Q: The target is Holliday junction resolvase: MMAWRKQVTDYVKNNYDGPYFDDSIKNDVTFYLKAPKLMSKKPSERARDKTKQKYQDYINERLYVPNKPDLDNLEKALYDSISKAEIVWIDDNIIVEHTTRKIYSPNPRIEVEIKEL
The starting nanobody, numbered sequentially along its chain, is: EVQLVESGGGVVQPGGSLRLSCAASGFTLGRRNMYWYRQAAGIERELIASIRGDGSTKYVDSVKGRFTISRDNSENTMYLQMNSLRAEDTGLYYCASFSGFSFGTGPPLLYWGQGTLVTVSS

The predicted pose of the binder on its target:
Amino acid sequence: MMAWRKQVTDYVKNNYDGPYFDDSIKNDVTFYLKAPKLMSKKPSERARDKTKQKYQDYINERLYVPNKPDLDNLEKALYDSISKAEIVWIDDNIIVEHTTRKIYSPNPRIEVEIKEL
Amino acid sequence: EVQLVESGGGVVQPGGSLRLSCAASGFTLGRRNMYWYRQAAGIERELIASIRGDGSTKYVDSVKGRFTISRDNSENTMYLQMNSLRAEDTGLYYCASFSGFSFGTGPPLLYWGQGTLVTVSS
């Protein structure tokens, strides 16, 4: 996925205004992915309470994505793309702890939280 | 754990001055980008001042020339000097620190303090 990787790299170059990390860090990454049409459709007022609750869970970004794409492939592609921007960290080998998840969202995006150790 | 604690808020007359402090614990301010936000009643939080690791600062137009952001790394504390205060400066003032970034649309990723109240009343 060469275009996706370049889009991430270019986005970081143009928008990142955080520190440059050069020592051990911990990453917390969330991939917010587009939901299927059926999940993203707002239920009618007459829908069952359980259906309404699932839609609210989707809106509140509480539903995990238990299918493709593979989380480890997403994370590796993300880290390589961030590294290529050359303004976030000296090398991704300083990431000594990480937590990653993928979640359905009405607002697809990738959030990267970084904590110095 | 990261913690930011604001202080220095209070009640002041128009034209007066206040100095807000933001004490950091669980991390060193160092060259980390730091921010001041304010929130008036019924309005979203507004970024009003920032200080980057290289010492450069930015301000929104409504506070330029009146407010000064600074940091003292020996005290691990950021400050906001507020002069020539106006009634419209009344609000809850938050300090914030970089915690991460987002690709696409989304809120900024920041560590937040709990806020300190500034009331400017005649």

A: All structures and binding outcomes here are computed predictions, so experiments might show something different.

Q: Is the mutant with F103I and L109S predicted to be the better binder?

A: No, it is predicted to be comparable, so the starting design remains the current lead. In CDR3, I103 keeps the backbone hydrogen bond to target I110 and the contacts with V8 and Y11, but packs against V12 in place of I110. S109 trades packing on target E111 for a hydrogen bond to E113. Binder S99 also bonds to E113, while binder S102 loses its bond to Y11. Gains and losses may cancel.

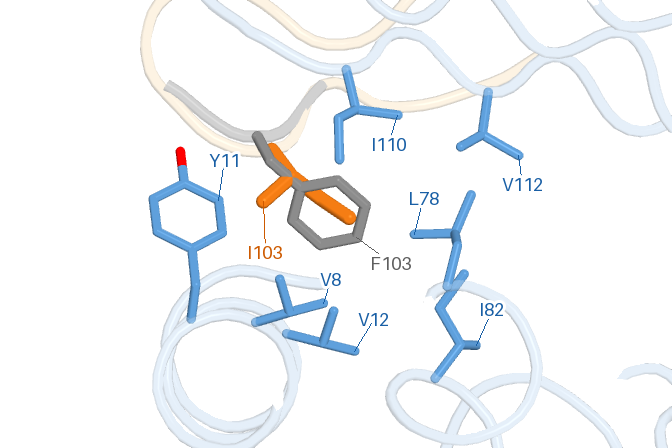
F103I near target V8, Y11, V12 and I110, with the old side chain gray, the new one orange and target residues blue. Each close-up shows one of several predicted models, with close polar atoms joined by dashes; some don't hold up in repeat predictions, and the text doesn't count them.

Q: With F98A, is binding tightened or loosened?

A: Greatly loosened, by the prediction. F98 in CDR3 lies against target Y16, G18, P19 and F21, and with alanine the nanobody cannot be placed reliably. A methyl group probably cannot cover the patch that the ring does.

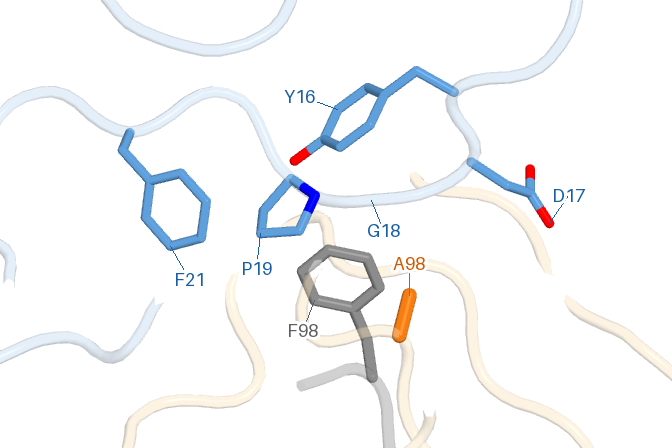
F98A beside target Y16, G18, P19 and F21.

Q: Assume F98Y is introduced. Is binding predicted to drop?

A: Yes, it is predicted to drop. No dependable arrangement emerges, so the new contacts are unknown. Tyrosine adds only a hydroxyl, which may be unwelcome on this largely nonpolar patch.

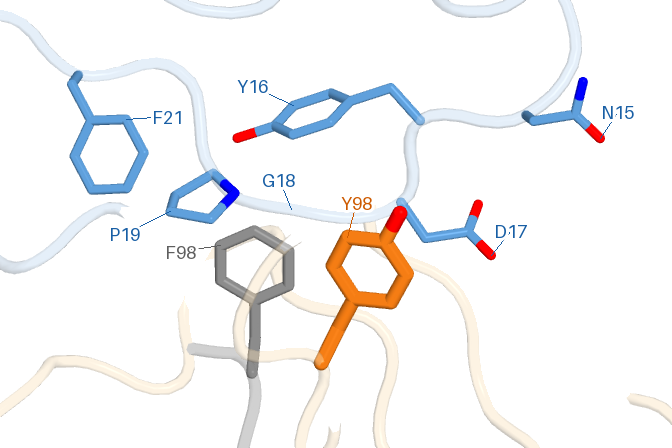
F98Y with target Y16, G18, P19 and F21.

Q: Is the target expected to be bound less tightly after R32L?

A: No, more tightly in the model, and this mutant becomes the current lead. Position 32 in CDR1 gives up a salt bridge with target E116 and rests on target P19, while binder R31 takes over the bridge. The loop seems to gain a hydrophobic contact without sacrificing the charge pair.

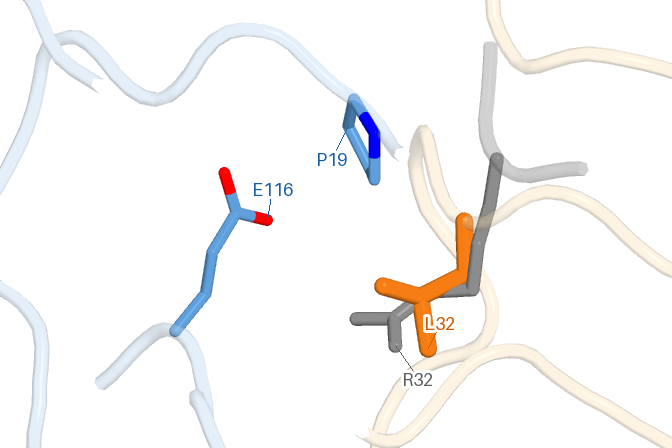
R32L near target P19 and E116.

Q: On that lead, is F103I alone predicted to give a better binder?

A: Yes, predicted better, so the current lead now carries R32L and F103I. Isoleucine leaves target Q7 and reaches V12, keeping V8, Y11 and I110, backbone bond included. Its branched shape may fit this hydrophobic surface well enough to outweigh two lost hydrogen bonds, from binder R31 to target Y20 and binder S102 to target Y11. L109S may have masked the benefit earlier, though position 32 also differs between those mutants.

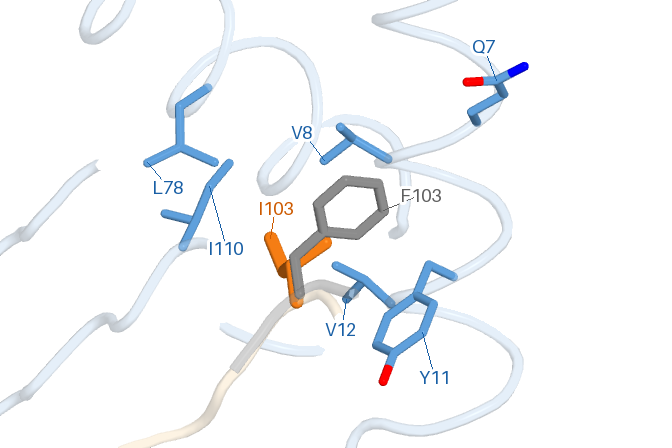
F103I among target Q7, V8, Y11, V12 and I110.

Q: With R31N and I103L together, is binding tightened or loosened?

A: Loosened, going by the prediction. R31 forms salt bridges with target D22 and E116, whereas N31 only grazes P19. L103 keeps its backbone bond but loses target V12. Either substitution could be responsible.

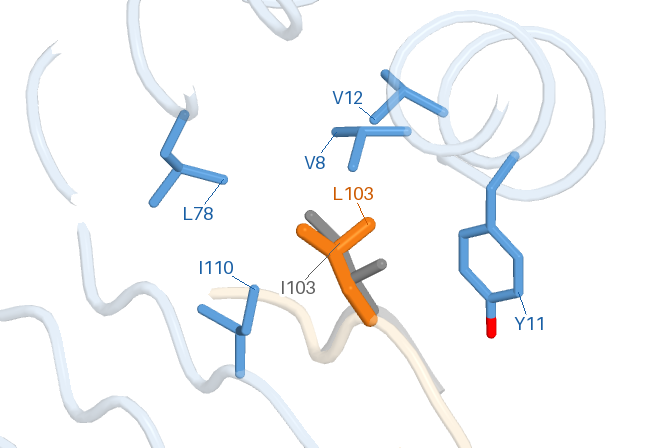
I103L beside target V8, Y11, V12 and I110.

Q: Suppose Y35L and F101Y are introduced. Is binding predicted to drop?

A: Yes, a steep drop is predicted. In the current lead, Y35 in CDR1 just brushes target D17, while F101 in CDR3 nestles against target Y16, I82, V112 and I114. The mutant has no trustworthy placement, and the two effects cannot be separated here.

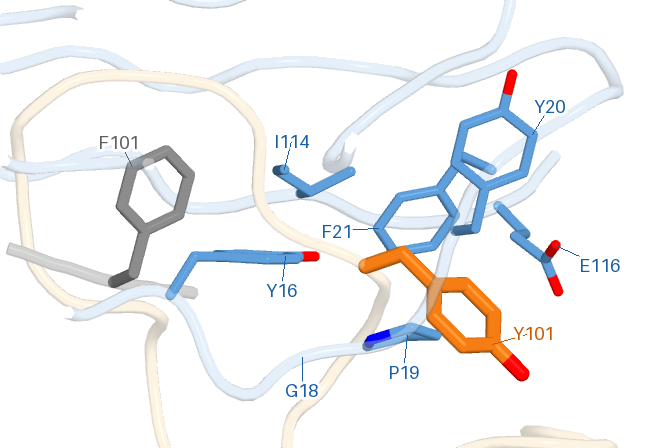
F101Y, with the mutant laid onto the current lead's pose, shown with target Y16, F21 and I114.

Q: Is the target expected to be held less tightly after F98V?

A: Yes, far less tightly in the model. Valine makes no lasting contact where phenylalanine spans target Y16, G18, P19 and F21. Hydrophobicity alone appears insufficient without the ring's reach and flat face.

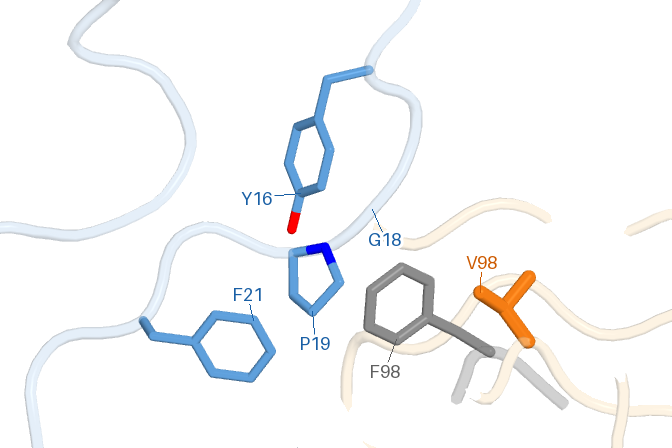
F98V near target Y16, G18, P19 and F21.

Q: Is F98Y, now made on the current lead, predicted to be the better binder?

A: No, predicted worse. Y98 touches the same residues as F98 and adds a hydrogen bond to target Y16, so the contacts do not explain the loss. Perhaps stripping water from the hydroxyl costs more than that bond repays.

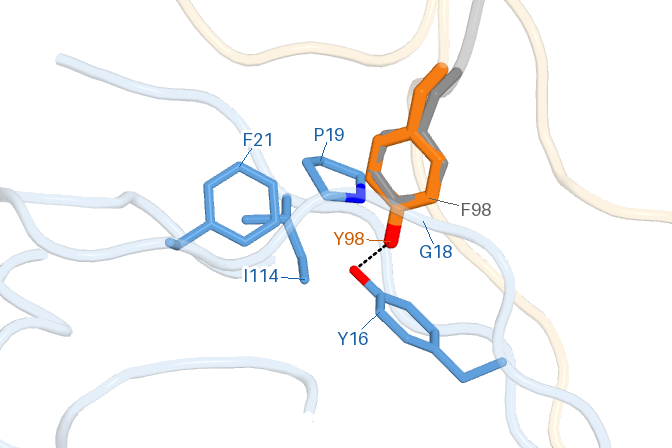
F98Y among target Y16, G18, P19, F21 and I114.

Q: Does G100Y tighten or loosen binding?

A: It is predicted to loosen it severely. Binder G100 skims target V112, E113 and I114, and its neighbors S99 and F101 make backbone bonds with that strand. With tyrosine, no convincing complex forms. There is probably no room for a ring, or the loop needs glycine's flexibility.

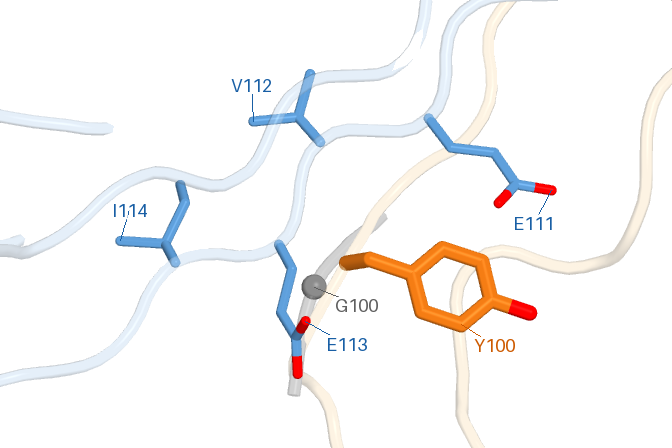
G100Y alongside target E111, V112, E113 and I114.

Q: Assume R31L is introduced. Is binding predicted to drop?

A: No, it is predicted to stay about level, and the current lead is unchanged. Leucine loses the salt bridges to target D22 and E116, making only glancing contact with P19 and E116. Those bridges seem to add little, as is common where water competes for charged groups.

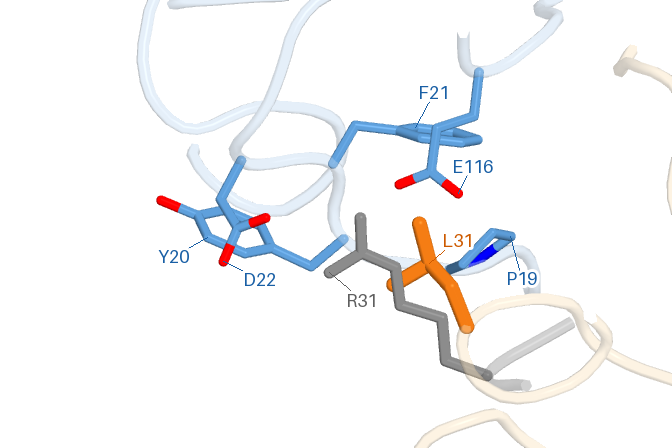
R31L near target P19, D22 and E116.

Q: Is the target expected to be bound less tightly after I103L alone?

A: Yes, weaker binding is predicted. Leucine retains target Y11 and I110 but loses V8 and V12, and the backbone bond between binder T105 and target N107 disappears. The two side chains are isomers, so the branch position probably matters. This substitution could also account for the loss when paired with R31N.

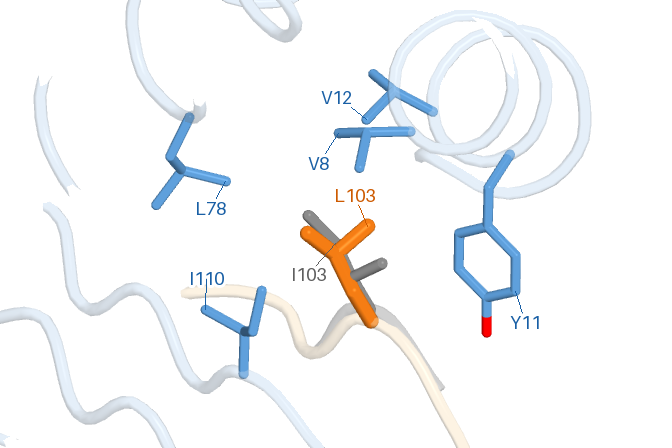
I103L with target V8, Y11, V12 and I110.

Q: Is F101Y by itself predicted to give a better binder?

A: No, predicted far worse. F101 sits among target Y16, I82, V112 and I114, and the mutant finds no reliable binding position. That hydrophobic pocket probably offers a hydroxyl neither space nor a partner. F101Y thus suffices for a large loss without Y35L.

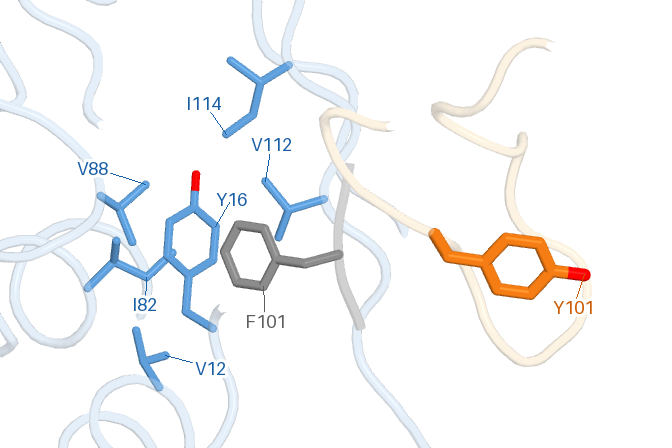
F101Y, with the mutant laid onto the current lead's pose, among target Y16, I82, V112 and I114.

Q: With F101Y and T105E together, is binding tightened or loosened?

A: Much loosened, according to the model. The current lead has the F101 packing and a backbone bond from T105 to target N107, but the mutant is placed too uncertainly to follow either. T105E does not rescue F101Y, and its own effect is unknown.

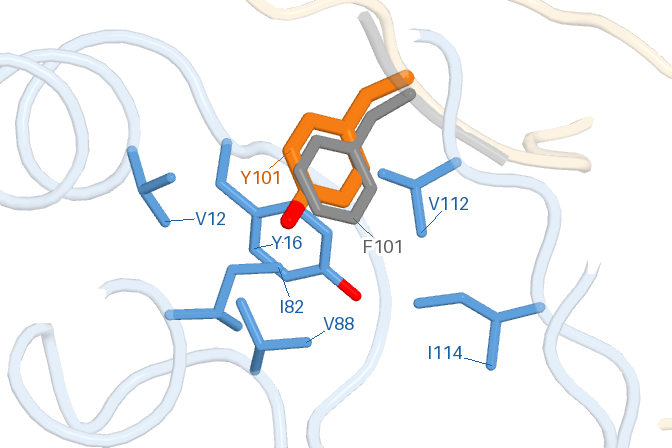
F101Y near target V12, Y16, I82, V112 and I114.

Q: Suppose Y35V is introduced. Is binding predicted to fall?

A: Yes, it is predicted to fall. Y35 only brushes target D17, and valine makes no persistent contact. So small a change hardly explains the result, although tyrosine may help support the nanobody's own loops.

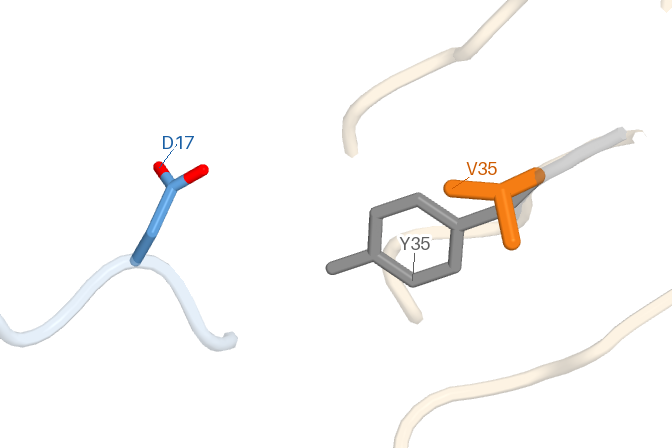
Y35V beside target D17.

Q: Is the target expected to be bound less tightly after G104V?

A: Yes, much less tightly in the prediction. The backbone bond to target Y11 survives, but neighboring binder T105 loses its bond to target N107. That seems too little for so large a loss, and valine may also strain a turn that glycine adopts easily.

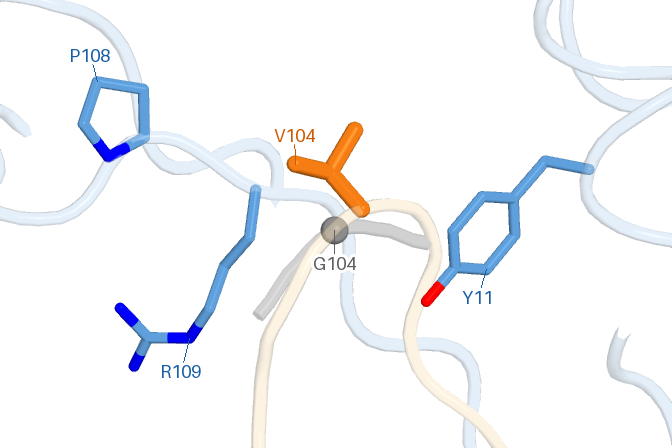
G104V near target Y11, P108 and R109.

Q: Is the mutant with R31K and L32Y predicted to be the better binder?

A: Yes, predicted better, and it becomes the current lead. K31 keeps the salt bridge to target E116 but not to D22. Y32 still rests on target P19, extends to F21 and hydrogen-bonds to E116. Tyrosine plausibly suits a spot where nonpolar surface meets a charge, though neither substitution is tested alone.

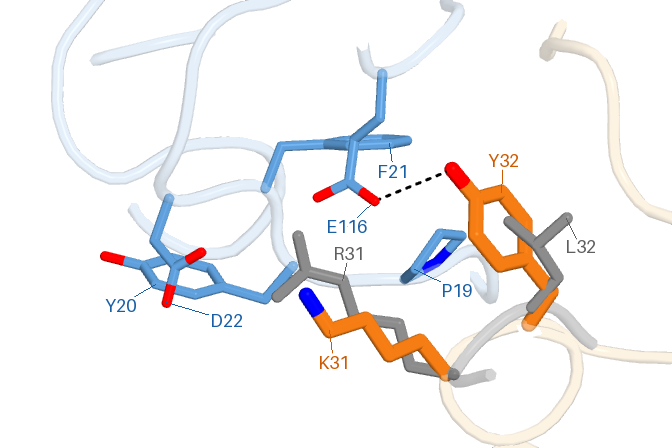
L32Y and R31K with target P19, F21, D22 and E116.

Q: With F101W, is binding tightened or loosened?

A: Sharply loosened, by the prediction. Tryptophan keeps target Y16, I82 and V112, along with the backbone bond, but exchanges I114 for V12, which binder I103 no longer touches. New hydrogen bonds from binder S102 and T105 to target Y11 and N107, respectively, do not compensate. The larger ring probably crowds the pocket and its neighbor I103.

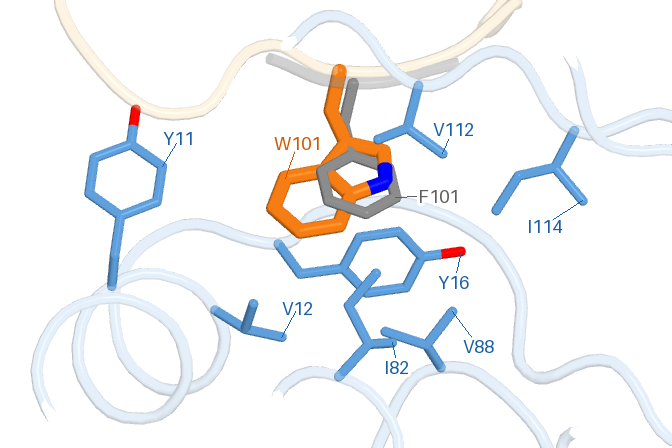
F101W among target V12, Y16, I82, V112 and I114.

Q: Which design comes out best overall?

A: The one carrying R31K, R32Y and F103I relative to the start, which it is predicted to outperform by far: EVQLVESGGGVVQPGGSLRLSCAASGFTLGKYNMYWYRQAAGIERELIASIRGDGSTKYVDSVKGRFTISRDNSENTMYLQMNSLRAEDTGLYYCASFSGFSIGTGPPLLYWGQGTLVTVSS

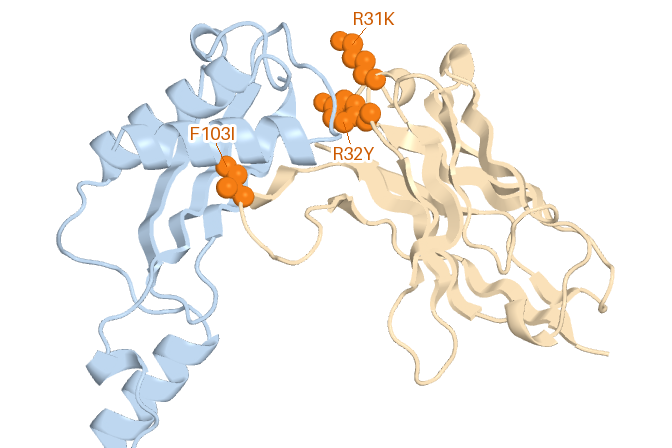
The whole final complex, with the target pale blue, the binder pale orange and the substituted side chains K31, Y32 and I103 as orange spheres.

Q: What does this target want from a binder?

A: The predictions favor a CDR3 that runs along a target strand, with binder S99, F101 and I103 pairing backbone to backbone with target I114, V112 and I110. They favor closely fitted hydrophobic side chains: phenylalanine at 98 over target Y16, G18, P19 and F21, phenylalanine at 101 against target Y16, I82, V112 and I114, and isoleucine at 103 against target Y11, V12 and I110. In CDR1, the preferred pair is K31 with Y32, both engaging target E116 while the ring covers P19 and F21. The charge at 31 looks dispensable, at least beside L32.

The predictions also favor keeping binder Y35, G100 and G104. They disfavor shrinking 98, adding a hydroxyl at 98 or 101, enlarging 101, putting leucine at 103 and replacing either glycine with a bulky residue.